Scientist: The surface our nanobody covers is mostly helical, with greasy side chains beside glutamates and glutamines. It belongs to a TfoX/Sxy family DNA transformation protein from Actinospicaceae, possibly a single domain of it.

Target sequence: MGTVIHGLSIDRAVNIGPVLSARLRSVGIESLEQLKRQGALEVWQLIAEQTPPEECVHTLLALEGAIRATRWTAIDQAERDRLVAAAGLDG

Starting nanobody: QVQLVESGGGLVQTGGSLRLSCAASGRTDSINAYGWFRQAPGKEREFVSSINLSVGVTFYANSVKGRFTISRDNAKNTVYLQMNSLKAEDTAVYYCAARPRGAGYLRNPESYEYWGQGTQVTVSS

In silico complex, binder last:
């Protein structure tokens, strides 16, 4: 079994579809390793600044879930609340 | 702590070019982004360009897109702003700014912790 984990393409990460993948690549994020290194909040702000659609909490959760290798719906409520507060969305 | 020193400003005719430099010293290992801002007399400081060091993405104000280019030299801890096709409206004091990793848009001056003293750019016709 030769599973190569290192350098997983971002379009193959959990929660990352074609549209989000393109936005991530537009700010230089091409792999899950890069996303993990930068963190969900910073990357979320970069893509929002670069491609300014409405800010969306689901996108932030999708990125955090990708880092954790889990569906964003499985992130517990306490962590979701912390992420929303850090992003300035809890108003 | 980080110190930033701008250089390369001066007097230039419309249509000319200048290259600004920003030399960073001190605890630069914590810096995650650099920005260029400018302020004309009687106006608020405005965003010009920024670069995120982690991923290399760059941002530009609409008024300078296609004319200005931000770049950096990691070996020298120096950021540059190449300014081409200069116009009278580009006349301002140009400031280099730096920030550690953190939340906030790179075009927002309030997201930057360290600032240089500025260098004057004057564009005459």
């Amino acid at each position: 079994m030769g599973t190569v984990i290192h350098g997983l393409s971002i379009d193959r990460a959990v929660n990352i579809g074609p549209v989000l993948s393109a936005r991530l690549r537009s700010v230089g994020i091409e792999s899950l390793e890069q996303l993990k290194r930068q963190g969900a909040l910073e990357v979320w702000q970069l893509i929002a600044e670069q491609t300014p659609p409405e800010e969306c909490v689901h996108t932030l959760l999708a990125l955090e879930g990708a880092i954790r290798a889990t569906r964003w719906t499985a992130i517990d409520q306490a962590e979701r609340d912390r992420l929303v507060a850090a992003a300035g969305l809890d108003g | 702590q980080v110190q930033l020193v701008e250089s390369g400003g001066g007097l230039v005719q419309t249509g000319g070019s200048l290259r600004l430099s920003c030399a960073a010293s001190g605890r630069t290992d914590s810096i995650n982004a650099y920005g260029w801002f400018r302020q004309a007399p009687g106006k608020e400081r405005e965003f010009v360009s920024s670069i995120n060091l982690s991923v290399g993405v760059t941002f530009y104000a609409n008024s300078v897109k296609g004319r200005f280019t931000i770049s950096r030299d990691n070996a020298k801890n120096t950021v540059y702003l190449q300014m081409n096709s200069l116009k009278a409206e580009d006349t301002a004091v140009y400031y280099c700014a730096a920030r550690p990793r953190g939340a906030g848009y790179l075009r927002n001056p309030e997201s930057y912790e360290y600032w240089g003293q500025g260098t004057q750019v004057t564009v005459s016709s």

Colleague: Numbering is sequential along each chain, not by an antibody scheme. Both structures and outcomes are computed, so experiments might show different effects on binding.

Scientist: With the starting design as the baseline, what do S54T and Y105S do?

Colleague: Ser54 in CDR2 hydrogen-bonds to the target's Gln38, while Tyr105 in CDR3 lies against its Glu49 and hydrogen-bonds to its Glu55. The pair brings a large predicted loss, with no reliable binding pose. Serine may be too short to replace the ring, though threonine could also be responsible.

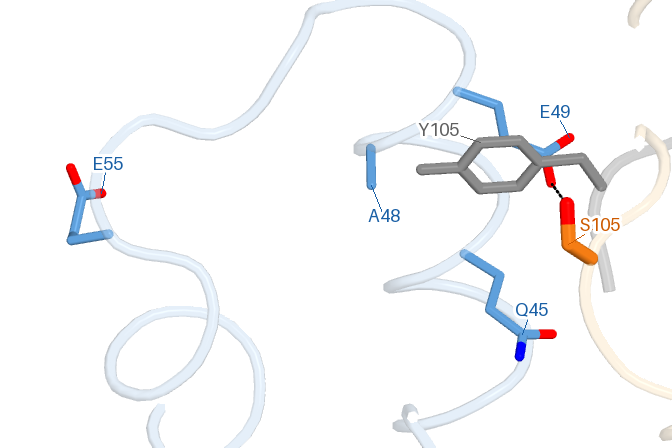
Y105S is shown near target Gln45, Ala48, Glu49 and Glu55, with the old side chain gray, the new one orange and target residues blue. Dashes in these pictures mark polar contacts in a single prediction; the discussion ignores those that don't recur across predictions.

Scientist: What about F59R with G104L?

Colleague: Phe59 in CDR2 rests on target Leu46, Glu49 and Gln50, and the backbone of Gly104 in CDR3 hydrogen-bonds to target Gln45. This variant is far inferior by the score, and its placement is uncertain. Arginine may cover leucine poorly, or the loop may need glycine's flexibility.

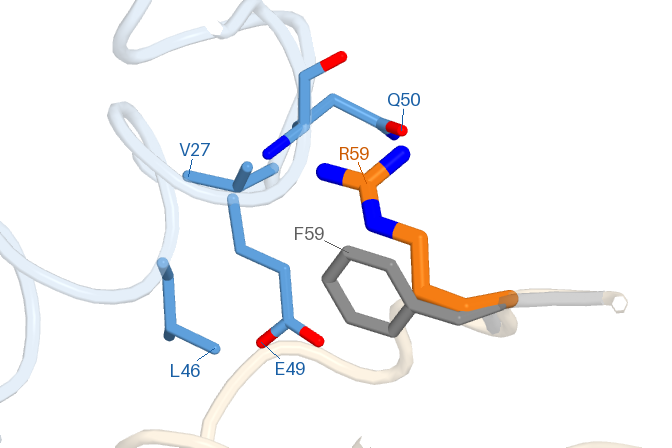
F59R is overlaid on the baseline pose beside target Leu46, Glu49 and Gln50.

Scientist: And V57R with F59L?

Colleague: Val57 in CDR2 touches target Val27 and Leu46, adjoining the patch under Phe59. The predicted loss is large, and no dependable pose emerges. A charge against greasy residues and the removal of a broad ring are both plausible causes.

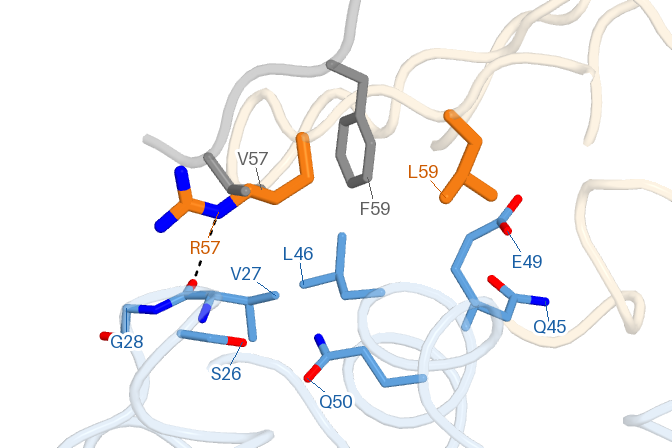
V57R and F59L are shown near target Val27, Leu46, Glu49 and Gln50.

Scientist: How do N52G, V57F and Y105V fare together?

Colleague: Asn52 in CDR2 hydrogen-bonds to target Glu42 and touches Leu46. The other mutations replace the valine against target Val27 and the tyrosine against Glu49. By the score, the variant is inferior, with an unresolved pose. Glycine cannot keep a side-chain hydrogen bond, but that is only one candidate explanation.

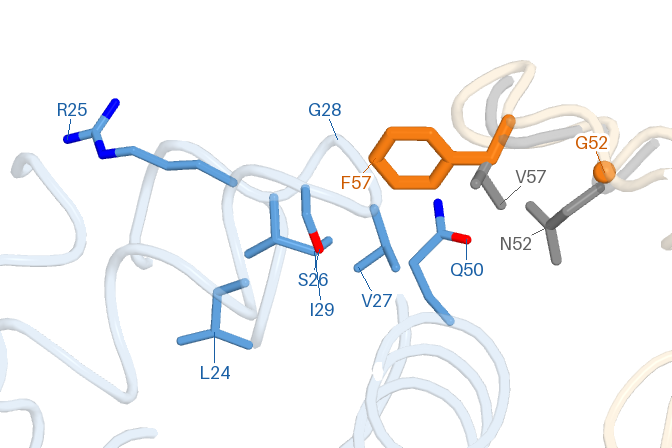
V57F and N52G are overlaid on the baseline pose, with target Ser26, Val27 and Gly28 among the residues drawn.

Scientist: Suppose Y105V comes with V57L and L106H.

Colleague: Besides Tyr105 and Val57, that changes Leu106 in CDR3, whose backbone hydrogen-bonds to target Glu49. A large predicted loss follows. Histidine could in principle keep a backbone bond, but without a trustworthy pose I can't say what gives way.

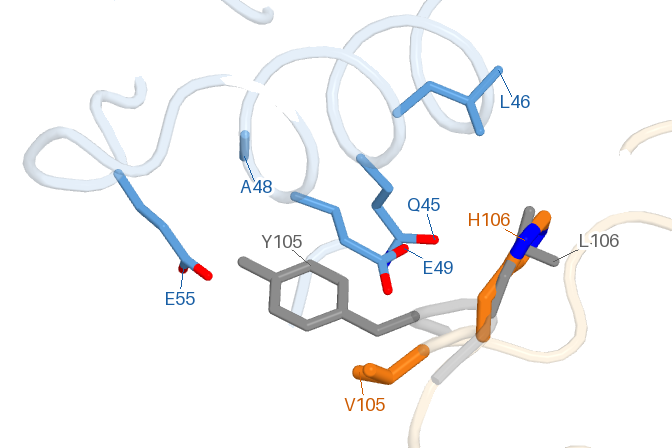
Y105V and L106H are overlaid on the baseline pose near target Gln45, Leu46, Ala48 and Glu49.

Scientist: What does G102D do alone?

Colleague: Gly102 in CDR3 only grazes target Gln45. The variant is about level by the score, so the baseline stays. Asp102 meets target Leu41 and hydrogen-bonds with Glu42, but brings like charges together. The binder's Arg101 also loses its salt bridge to Glu42 and its packing against Gln38. These changes may cancel out.

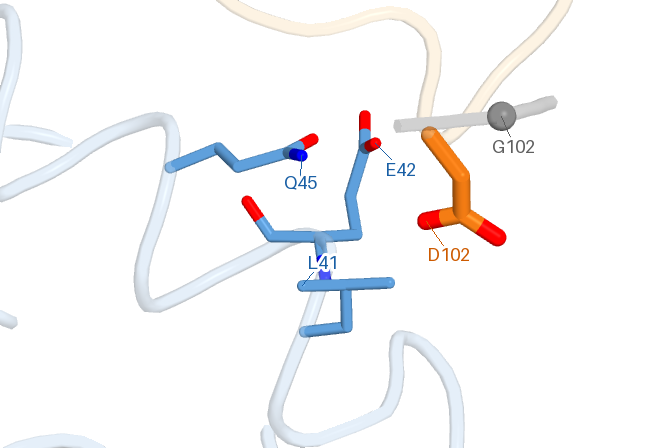
G102D is shown beside target Leu41, Glu42 and Gln45.

Scientist: What happens with N32K and V55Y?

Colleague: Asn32 in CDR1 hydrogen-bonds to target Glu42, and Val55 in CDR2 nestles against target Val27 and Gln38. The result is far inferior by the score, without a credible pose. Lysine complements glutamate in charge, but either replacement may be too big for its site.

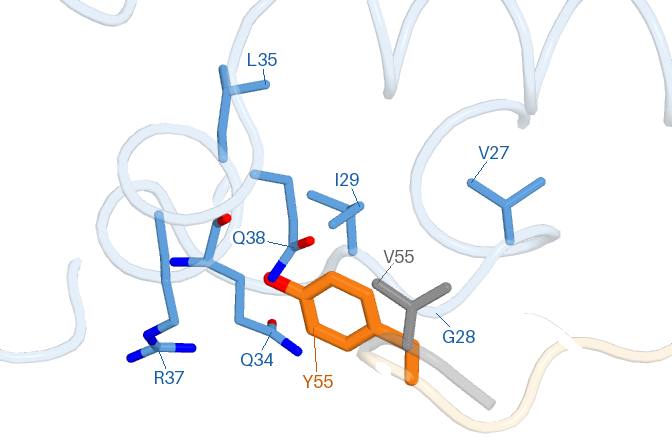
V55Y is overlaid on the baseline pose near target Val27, Gly28, Ile29 and Gln38.

Scientist: And S54R by itself?

Colleague: It replaces the serine bonded to target Gln38. This one mutation causes a large predicted loss and leaves the pose in doubt. I infer that a small hydrogen-bonding group suits the spot better than a long, charged one.

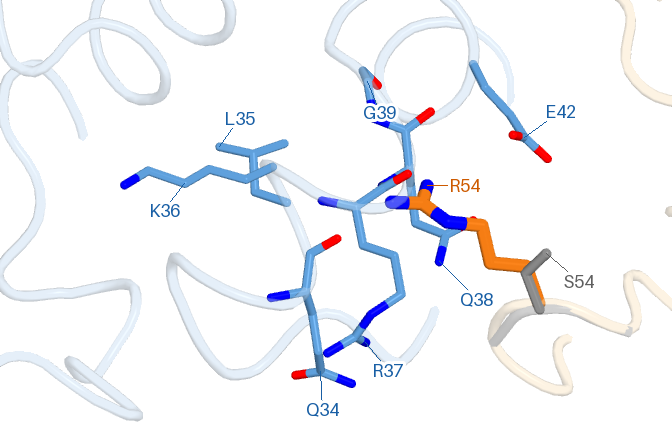
S54R is overlaid on the baseline pose near target Lys36, Arg37, Gln38 and Glu42.

Scientist: How about G104F with R107H?

Colleague: Gly104 bonds to target Gln45 through its backbone. Arg107 in CDR3 lies along target Glu49, making a salt bridge and a backbone hydrogen bond. Together the mutations give a large predicted loss, and the binder has no settled position. Crowding by phenylalanine or the missing charge could explain it.

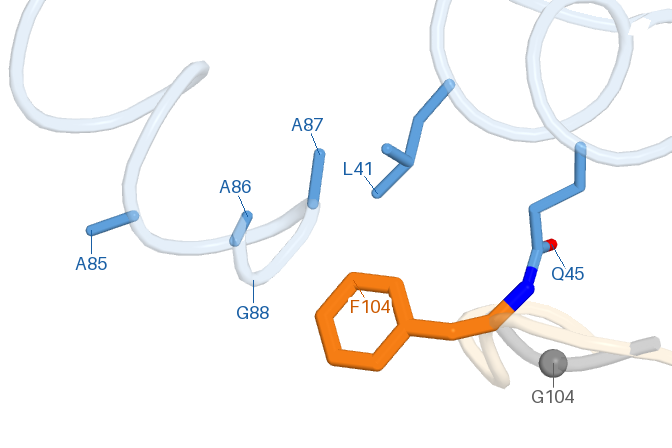
G104F is shown with target Leu41, Gln45 and the stretch from Ala85 to Gly88.

Scientist: What comes of N32S, N52H and V55I?

Colleague: Both asparagines hydrogen-bond to target Glu42, with Asn52 also touching Leu46, while Val55 meets target Val27 and Gln38. The variant is superior by the score and becomes the baseline. Ser32 and His52 preserve the asparagines' contacts, and Ile55 now lies against Gly28, Ile29 and Gln38.

CDR3 adjusts too. Arg99 gains a salt bridge to target Glu42 and a hydrogen bond to Gln45, and the Gly102 backbone bonds to Glu42. However, Phe59 loses target Leu46 and Arg101 loses Gln38. Fuller engagement of Glu42 and isoleucine's extra reach may both help, but no single mutation can take the credit.

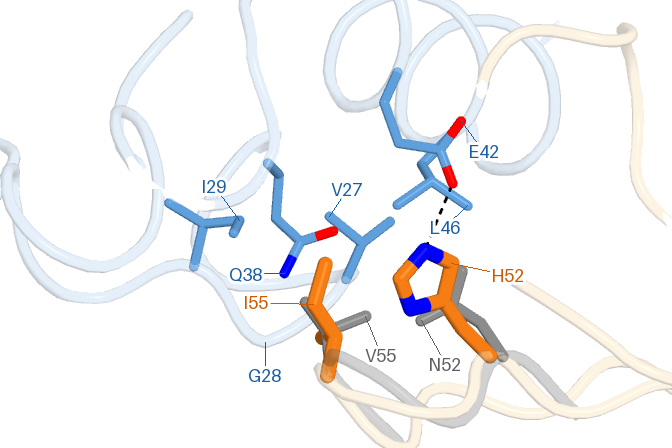
V55I and N52H are shown with target Gly28, Ile29, Gln38, Glu42 and Leu46.

Scientist: On that baseline, what do G102D and R107H do?

Colleague: The Gly102 backbone now bonds to target Glu42 and Gln45, and Arg107 still has its salt bridge to Glu49. There is a predicted gain, and both mutations carry forward. Asp102 keeps those backbone bonds, touches target Leu41 and bonds to the Glu42 backbone, despite the nearby like charge. His107 holds Glu49 through hydrogen bonds and packing.

Elsewhere, Phe59 regains target Leu46, Leu106 settles against Glu49, and Tyr105 shifts from Glu49 to Gln45. A closer overall fit may outweigh the lost salt bridge. Since G102D was neutral earlier, the benefit could come from histidine, the pairing or the new background.

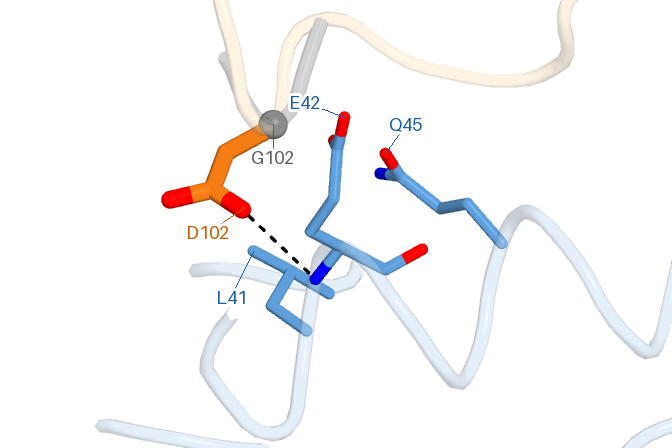
G102D is shown on this background with target Leu41, Glu42 and Gln45.

Scientist: What about S32Y, I55S and R99N?

Colleague: Ser32 bonds to target Glu42, Ile55 covers Gly28, Ile29 and Gln38, and Arg99 engages Glu42 and Gln45. The score makes this variant far inferior, and its pose is unreliable. It gives up a positive charge and a greasy side chain while adding bulk in CDR1, any of which could matter.

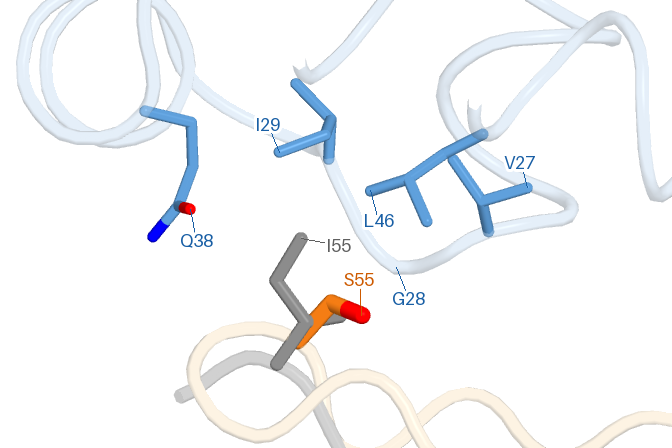
I55S is overlaid on the baseline pose beside target Gly28, Ile29 and Gln38.

Scientist: And Y105L alone?

Colleague: Tyr105 now rests against target Gln45 and Ala48. Leucine is superior by the score and joins the baseline. It touches the same residues, so the contacts don't explain the gain. Perhaps a compact hydrophobic side chain fits this stretch of helix more comfortably.

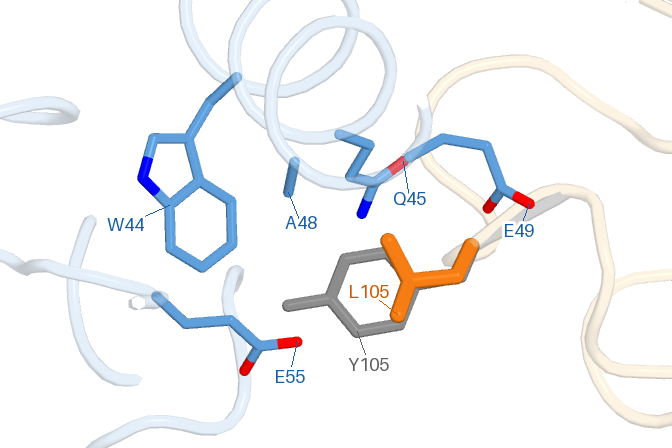
Y105L is shown near target Trp44, Gln45, Ala48 and Glu49.

Scientist: What follows from I55V with L105R?

Colleague: Ile55 lies against target Gly28, Ile29 and Gln38, and Leu105 against Gln45 and Ala48. The pair produces a large predicted loss. Of those contacts, Val55 retains only Gln38. Arg105 leaves Gln45, touches Ala48 and Glu49, and forms a salt bridge with the target's Glu55. The new charge pair apparently fails to repay the lost packing, though the mutations can't be judged separately.

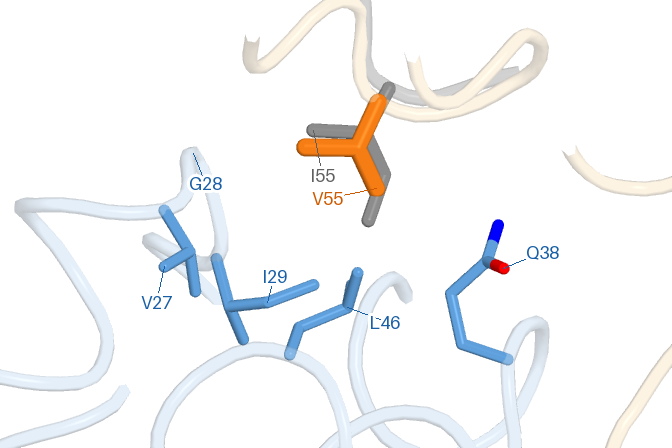
I55V is shown with target Val27, Gly28, Ile29 and Gln38.

Scientist: How do S32H, F59L and A103N compare?

Colleague: Ser32 bonds to target Glu42, Phe59 spans Leu46, Glu49 and Gln50, and Ala103 in CDR3 just brushes Gln45. This variant is far inferior by the score and has no convincing pose. Every variant lacking Phe59 so far fares badly, which suggests the ring matters, although each carries other mutations.

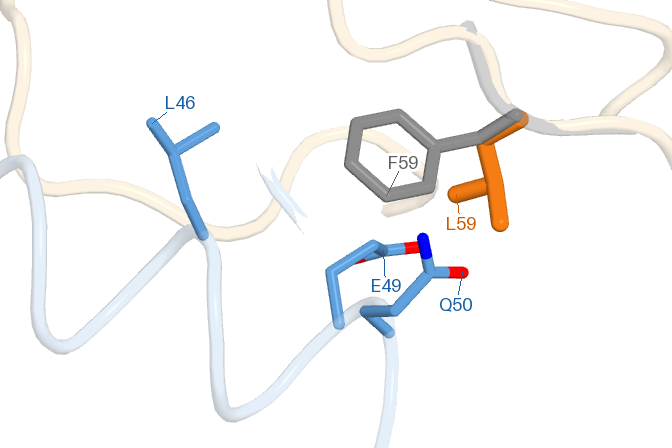
F59L is overlaid on the baseline pose beside target Leu46, Glu49 and Gln50.

Scientist: And S32K with R101K?

Colleague: Both old side chains meet target Glu42, the serine by a hydrogen bond and the arginine by packing. The prediction is a large loss, with the pose undetermined. Lysine may be too long at position 32, or a poor substitute for arginine's flat tip at 101.

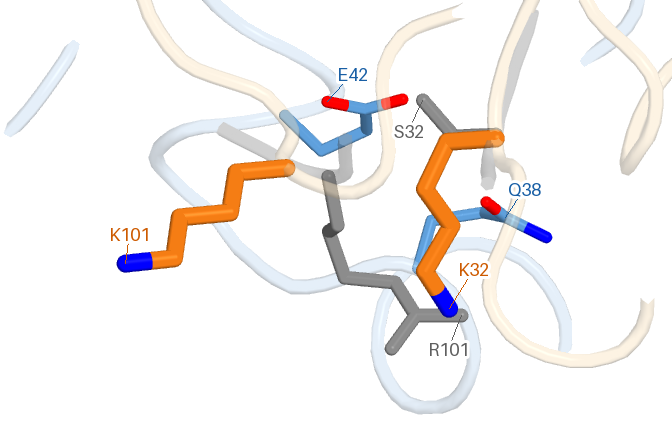
R101K and S32K are overlaid on the baseline pose near target Gln38 and Glu42.

Scientist: Which design comes out best overall?

Colleague: The one carrying N32S, N52H, V55I, G102D, Y105L and R107H. It is far superior to the start by the score, though its predicted interface is only moderately confident.

Final nanobody: QVQLVESGGGLVQTGGSLRLSCAASGRTDSISAYGWFRQAPGKEREFVSSIHLSIGVTFYANSVKGRFTISRDNAKNTVYLQMNSLKAEDTAVYYCAARPRDAGLLHNPESYEYWGQGTQVTVSS

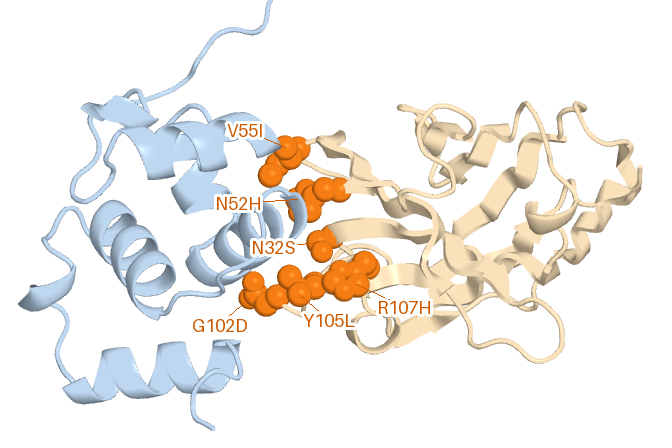
The final complex is shown with the target pale blue, the binder pale orange and side chains that differ from the start as orange spheres.

Scientist: So what does this target want from a binder?

Colleague: The predictions favor surrounding its Glu42 with hydrogen-bonding partners and a well-placed positive charge. The binder's small Ser32, His52 and Arg99 supply these, with Arg101 alongside. They also favor a small polar residue at binder position 54, facing target Gln38.

For packing, they favor the binder's Ile55 against the Gly28 and Ile29 loop, Val57 against Val27, Phe59 across Leu46, Glu49 and Gln50, and Leu105 against Gln45 and Ala48. CDR3 follows the helix through backbone hydrogen bonds from Asp102, Gly104, Leu106 and His107, and target Glu49 doesn't appear to require a salt bridge.

The clearest thing to avoid is arginine at binder position 54. Bulk at 32 or 104, replacement of Phe59, and arginine at 57 or 105 also accompany predicted losses, though only in combination with other mutations. Despite the target's glutamates, the predictions favor close fit over simply adding positive charge.